Substitutions in a minibinder against a TatD family deoxyribonuclease

The target was a TatD family deoxyribonuclease from Dialister, possibly one domain of the full protein.

Target sequence: MIFFDTHAHMYDKAFDKDRDELLKLLEKLEYKIVCPSENYETSLQSIELSKKFKNLYAAIGIHPYFAEIDKKCDLKKIFDLVKANSEVVAIGEIGLDYYDKNNNREIQKEYFINQINIAQETDLPIIIHDRKAHGDIFSIIKKMKKHNLRGIMHSFSGSIEFANEMIKSDFYISFAGPVAYKNSKRIKEIARIIPLERMLIETDSPYMTPPPFTGQRNTSLNLYYIAKEIAALRNISIEKIIEITYQNAMDIYGLR

Starting binder, 63 residues: FDFDFDSDSDDEEGIRNSPNFKAFYKAMKKFRFGDDDDEDDESEDGKHVVENALFLFLLKRKR

Backbone model:
Amino acid sequence: MIFFDTHAHMYDKAFDKDRDELLKLLEKLEYKIVCPSENYETSLQSIELSKKFKNLYAAIGIHPYFAEIDKKCDLKKIFDLVKANSEVVAIGEIGLDYYDKNNNREIQKEYFINQINIAQETDLPIIIHDRKAHGDIFSIIKKMKKHNLRGIMHSFSGSIEFANEMIKSDFYISFAGPVAYKNSKRIKEIARIIPLERMLIETDSPYMTPPPFTGQRNTSLNLYYIAKEIAALRNISIEKIIEITYQNAMDIYGLR
Amino acid sequence: FDFDFDSDSDDEEGIRNSPNFKAFYKAMKKFRFGDDDDEDDESEDGKHVVENALFLFLLKRKR
């Protein structure tokens, strides 16, 4: 049985002192990891790590925060990187973040739409960042839906109705540390009831550390606490959660 | 890392006392607590790290 962390930013500064040693331990434990990028520079870093560690896979893209502060030329560079690097398993992290009322929603939508086009042209799944933008995410996905538009709702935080609509649109629902937070009643309800064949787990390392270690640096080793919480919510074994979420991750990322 | 997922014992108490588990657990403590390795195994935080480490060790031992 293999833990699959579907979302960990292993290039992050938080790992500068011990990244390689941590990744060697995770390799010895037979973890699989997808490392999503946030801009062109971290896309290069993600690819470099995936070449160095066989259990780590790259996803590349421009995160909505960097869409607001970055330049248009990076999208062509993203397409070129996908074509040149077979280690790339997804376009991500992409999407919309409306948390700050001063966000430039139009530039975020432009980048999100254009990166969906890249994913469809390259036949790769997408990894969606969605914060307070559920309506626009759903509207864009429905408008752009073609037979090969598929992906992952990263660290899902929407309603059960939104989860069901995204599942109908060929998306997986991924649970990060917040599923284990005491006050995350809606996230826990969703984890209780969605089809297990559409469930993923992730850490979002170095962020979103689950109990009991909230407030400290997260690592893929903490995926255990997330799987344990979901197993309790579903009244099934931790091993069953690991097995199902591993197979789902292998399926969406096109891994054999 | 200077261990594998082997032990002379088949029960939880014997595995926790094995040299390979202790080396593995020390490695896990390092990434959880940094280089500060004086966190008490009997503390609530230490017990959670031991639980995780034992689960992983047993999972790979049974391969």

The site spanned the target's N-terminus, a helix carrying E21, L25 and L29, a loop carrying P212 and F213, and helical residues from L221 to I242. All structures and outcomes here came from prediction rather than measurement, and real binding may differ. Below, residues belong to the binder unless assigned to the target, and the baseline is the best design at the time.

Trial 1. K60L replaced a helix 3 lysine that hydrogen-bonded to the backbone of target M1 and L29 and formed a salt bridge with target E30. The variant was predicted to behave much like the baseline, which stayed. L60 packed against target I2 and L29, so nonpolar contact may have offset the lost polar bonds.

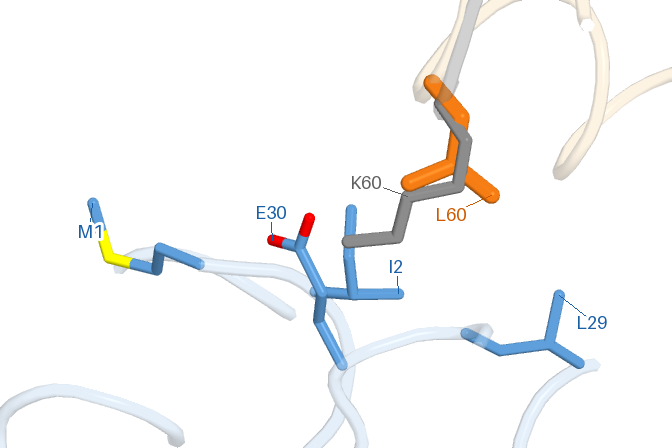
K60L beside target M1, I2, L29 and E30, with the old side chain gray, the new one orange and target residues blue. Only one of the repeated predictions is pictured each time, with dashes for its possible hydrogen bonds; the discussion ignores those that don't recur across predictions.

Trial 2. F1Y+K30R+R32S+K60L altered K60 again, along with F1, which lay against target E21, K24 and L25; K30, which paired with target E21; and R32, which contacted target F213 and Q216. This binder ended up with better predicted binding, and all four substitutions entered the baseline. Y1 hydrogen-bonded to the backbone of target E21, R30 kept the salt bridge, and L60 packed as in trial 1. S32 made little contact, but neighboring F33 now reached target F213, perhaps given room by the smaller residue. No single substitution could be credited.

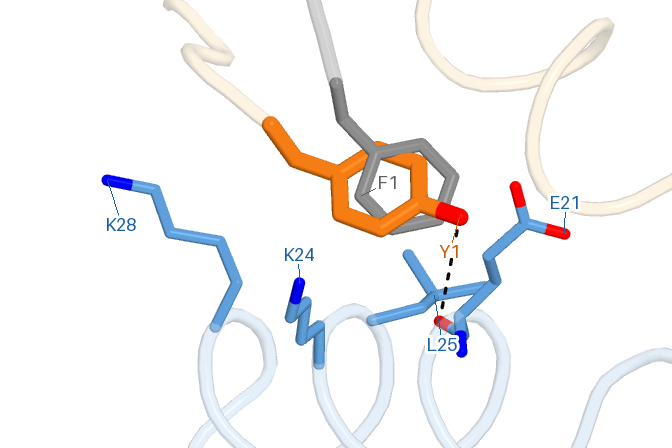
F1Y with target E21, K24, L25 and K28.

Trial 3. F31S+G34T+E51M+R63M changed F31, which sat against target D18, E21, L22 and L25, and G34, which grazed target Q216. It also changed E51, bonded to target Y224 and K228, and R63, paired with target E30. The complex was predicted to form far less readily, and no reliable placement emerged. Losing a large hydrophobic ring and two salt bridges together was a plausible cause.

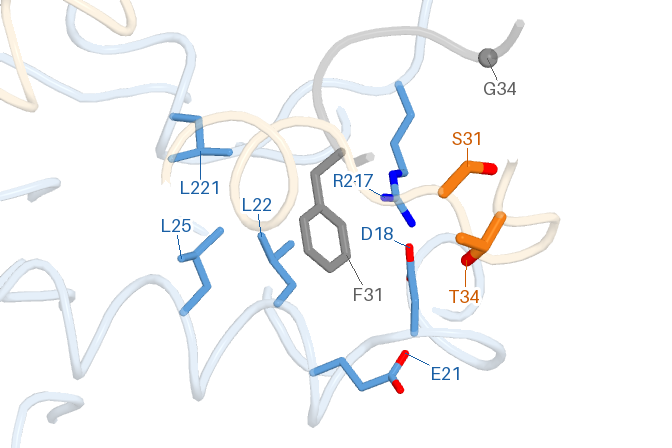
F31S and G34T overlaid on the earlier pose, near target D18, E21, L22, L25 and L221.

Trial 4. S32V+H48W+N52M+F55Y changed the lightly engaged S32 and three helix 3 residues. H48 touched target P212, F213 and Y225; N52 hydrogen-bonded to the backbone of target L221; and F55 lay among target F3, Y224, I238, E239 and I242. The variant was expected to bind worse and was dropped. V32 packed on target F213, and W48 kept the histidine's partners. M52 traded its hydrogen bond for packing, while Y55 bonded to target E239 but left target I238. Those losses, or that of Y1's hydrogen bond, may have outweighed the gains.

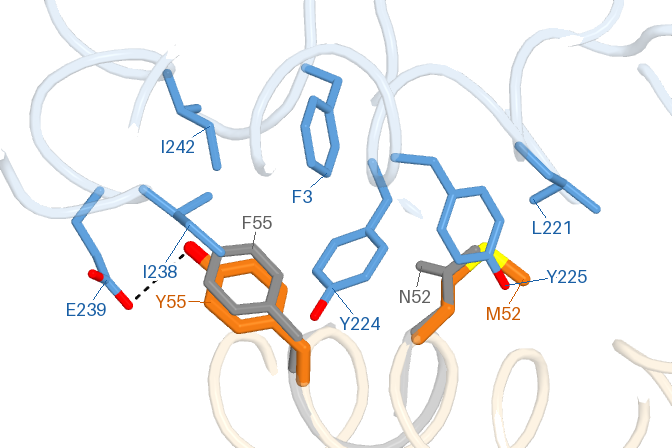
F55Y and N52M with target F3, L221, Y224, Y225, I238, E239 and I242.

Trial 5. F5L+R30D+F55Y+R63E combined the tyrosine at 55 with changes to F5, which brushed target L29, and to the arginines paired with target E21 and E30. The variant behaved as a severely compromised binder in the prediction. The pose shifted: L5 packed on target L29, Y55 kept only target Y224 and I238, and neither new acid held a steady contact. Placing negative charges opposite glutamates probably contributed.

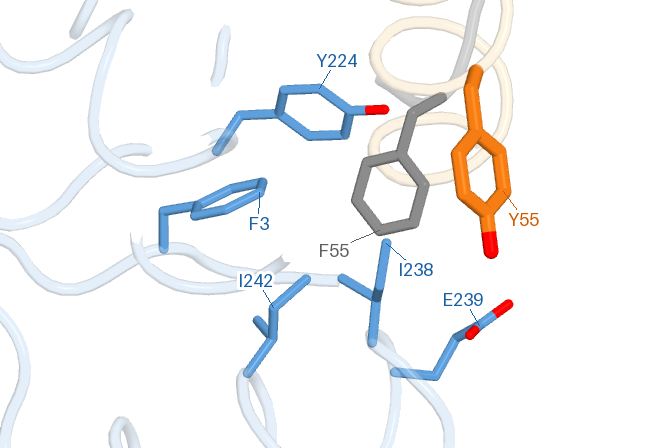
F55Y with target F3, Y224, I238, E239 and I242.

Trial 6. F31L+V49D+F55Y+L59V changed both broadly packed phenylalanines, plus V49, which rested on target F213, and L59, which rested on target I2. Predicted binding ended up far worse, with no dependable pose. Leucine may have been too small to replace the ring at 31, and aspartate would be a poor neighbor for an aromatic face, but the effects could not be separated.

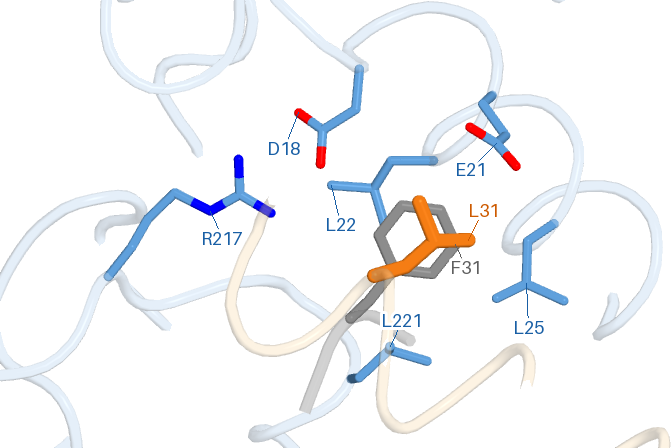
F31L with target D18, E21, L22, L25 and L221.

Trial 7. V49Q alone replaced the helix 3 valine against target F213. Upon this substitution, the modelled complex formed less readily, and valine was retained. Q49 still packed on that ring, and F31 gained contact with target L221, so the contacts did not explain the decline. Partly burying a flexible polar amide may have cost more than burying a compact hydrophobe.

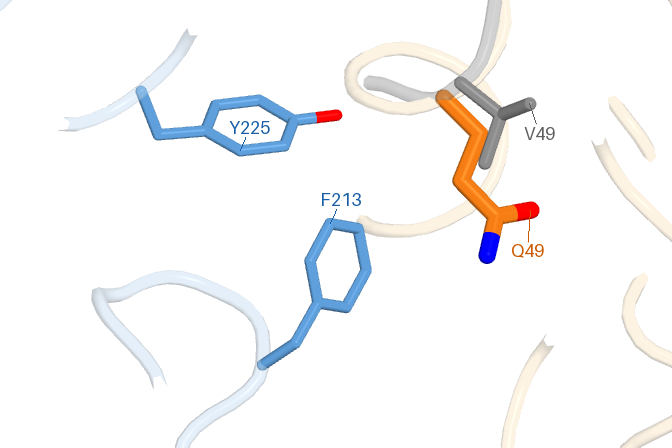
V49Q with target F213 and Y225.

Trial 8. A27R+F55Y+L59I+L60E changed A27, at the edge of target L25, along with F55 in its mostly hydrophobic patch and the two leucines touching target I2. The variant was predicted to bind far worse. R27 made little contact, Y55 kept its neighbors and bonded to target E239, and I59 moved to target M1. E60 lost target I2 and sat close to target E30, making charge repulsion a likely contributor.

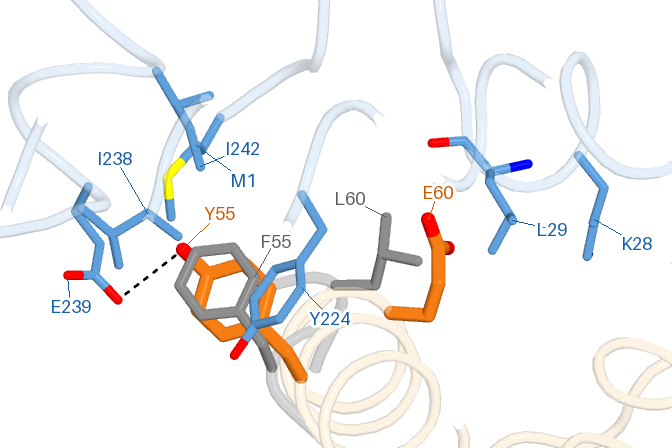
F55Y and L60E with target M1, K28, L29, Y224, I238, E239 and I242.

Trial 9. F24Y+R30K+H48F+N52L changed F24, which touched target L29; R30, paired with target E21; H48, against target P212, F213 and Y225; and N52, bonded to the backbone of target L221. The variant behaved as a weaker predicted binder. Y24 and K30 preserved the old contacts, but F48 and F33 both lost target F213, and L52 could not make asparagine's side-chain hydrogen bond. Reduced cover of the target loop and the missing bond were both possible reasons.

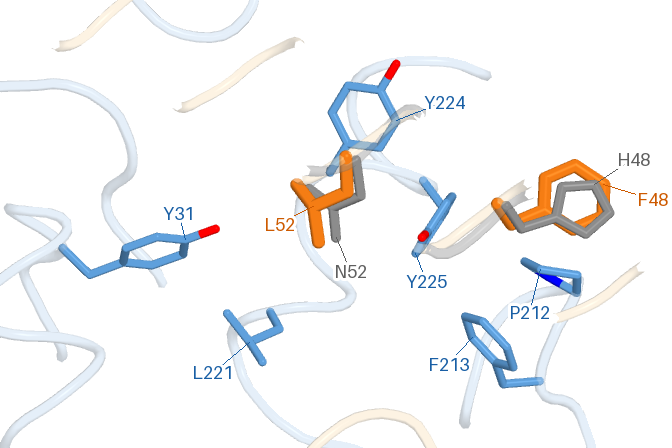
H48F and N52L with target P212, F213, L221, Y224 and Y225.

Trial 10. Y1W+M28R+S32E+F55V changed Y1, against target E21, K24 and L25; M28 and S32, just within reach of target L221 and F213 respectively; and F55, beside target Y224 and I238. Expected binding ended up much worse, and the binder had no trustworthy placement. Valine probably could not fill the space left at 55, and two new charges near hydrophobic residues may have added to the cost.

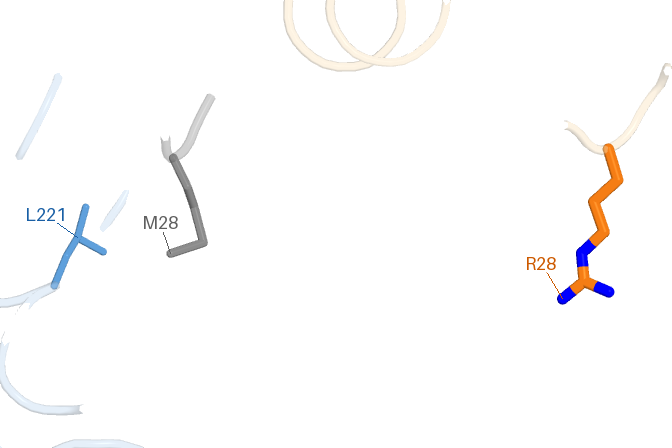
M28R overlaid on the earlier pose, beside target L221.

Trial 11. M28F+F31E+F33M+L56Q changed M28, near target L221; F31, against target D18, E21, L22 and L25; F33, on target F213; and L56, on target F3. The complex was predicted to form much less readily, and its geometry remained uncertain. Glutamate at 31 would face two leucines and two acids, probably a poor match, while glutamine at 56 would weaken another nonpolar contact.

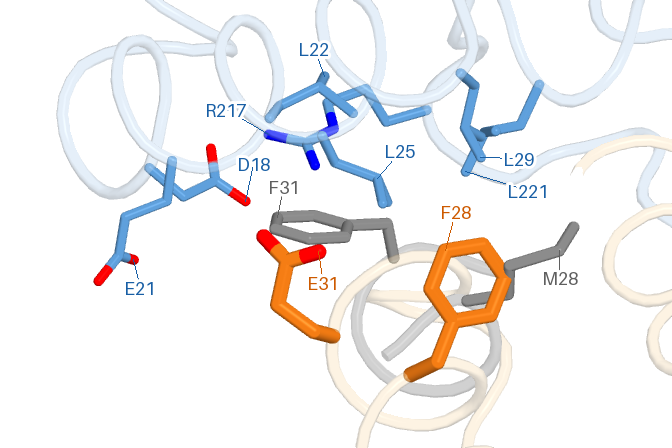
F31E and M28F overlaid on the earlier pose, near target D18, E21, L22, L25, L29 and L221.

Trial 12. Y1F removed the hydroxyl from the N-terminal tyrosine, which hydrogen-bonded to the backbone of target E21. The variant was expected to bind about equally well, and the baseline kept Y1. F1 lost the bond but still packed on target K24 and L25, suggesting that the hydroxyl added little.

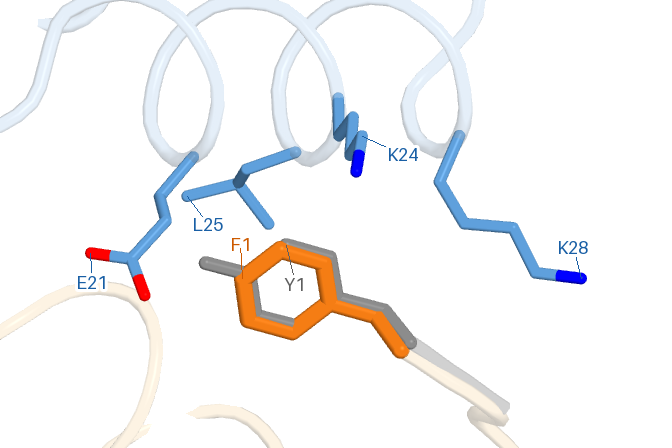
Y1F with target E21, K24, L25 and K28.

Trial 13. R30K exchanged the helix 2 arginine paired with target E21 for lysine. The variant behaved as the baseline's equivalent in the prediction, and R30 stayed. K30 preserved the salt bridge, while Y1's hydrogen bond moved from the backbone of target E21 to its side chain. Either positive residue appeared to serve.

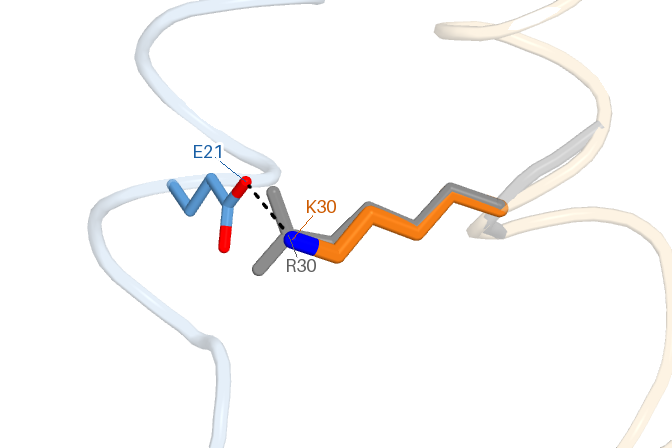
R30K with target E21.

Trial 14. Y1V+D45L+E51W+R63Y replaced the ring on target K24 and L25, the aspartate against target F213, and the residues forming salt bridges with target K228 and E30. The binder ended up far worse in predicted binding, with no credible pose. As in trial 3, both of those bridges were removed, a possible shared cause, although the other substitutions may also have mattered.

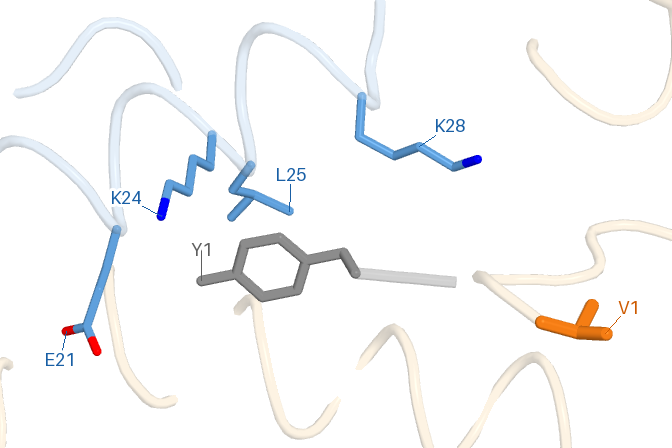
Y1V overlaid on the earlier pose, near target E21, K24, L25 and K28.

Trial 15. F24L shrank the helix 2 residue that packed on target L29. Upon this substitution, the complex was predicted to form more readily, and the variant became the baseline. L24 itself hardly reached target L29, but F5 now packed on target K28 and L29, and binder F3 regained a backbone hydrogen bond to target K28. Binder F3 left target L25, and R30 lost its salt bridge. The smaller side chain may have let the N-terminal loop settle against the target helix.

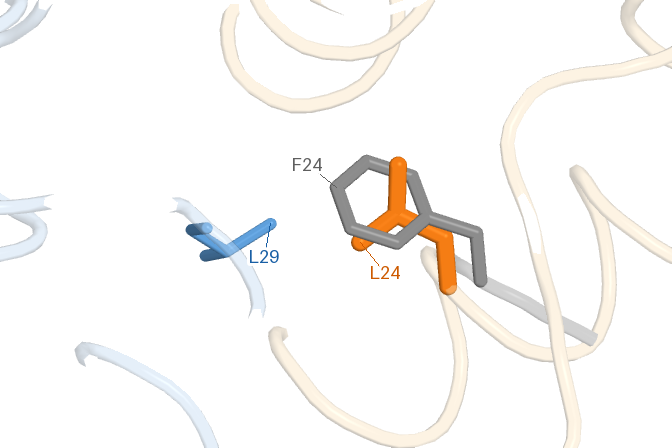
F24L with target L29.

The best design carried F1Y+F24L+K30R+R32S+K60L. It was predicted to bind far better than the start, with a confidently modelled interface.

Final sequence: YDFDFDSDSDDEEGIRNSPNFKALYKAMKRFSFGDDDDEDDESEDGKHVVENALFLFLLLRKR

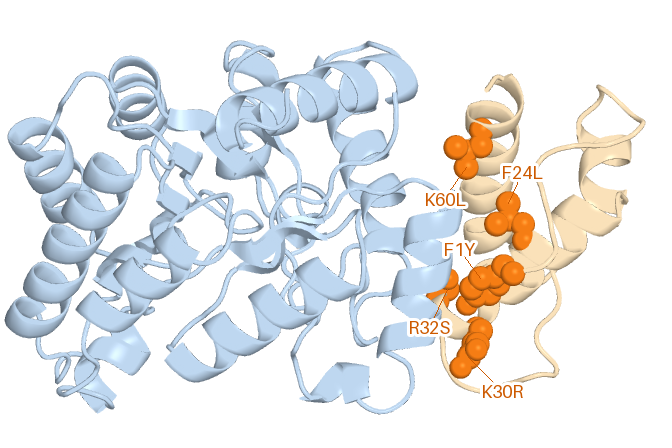
The final complex, with the target pale blue, the binder pale orange and side chains differing from the start as orange spheres.

The predictions favored phenylalanine at binder position 31, against target L22, L25 and L221, and at 55, against target F3, Y224, I238 and I242. Every variant altering either fared worse, although each carried other substitutions too. Along the target helix from E21 to L29, they favored the aromatic N-terminal loop, with tyrosine or phenylalanine at 1, and leucine over phenylalanine at nearby 24. Against target F213, valine at 49 was preferred to glutamine.

With less direct evidence, they also favored keeping H48 against the target loop, N52 for its bond to the backbone of target L221, and E51 and R63 for their salt bridges with target K228 and E30. Position 30 accepted lysine or arginine, and position 60 lysine or leucine. The predictions argued against acids facing target E21 or E30, and against small or polar replacements in the main hydrophobic contacts.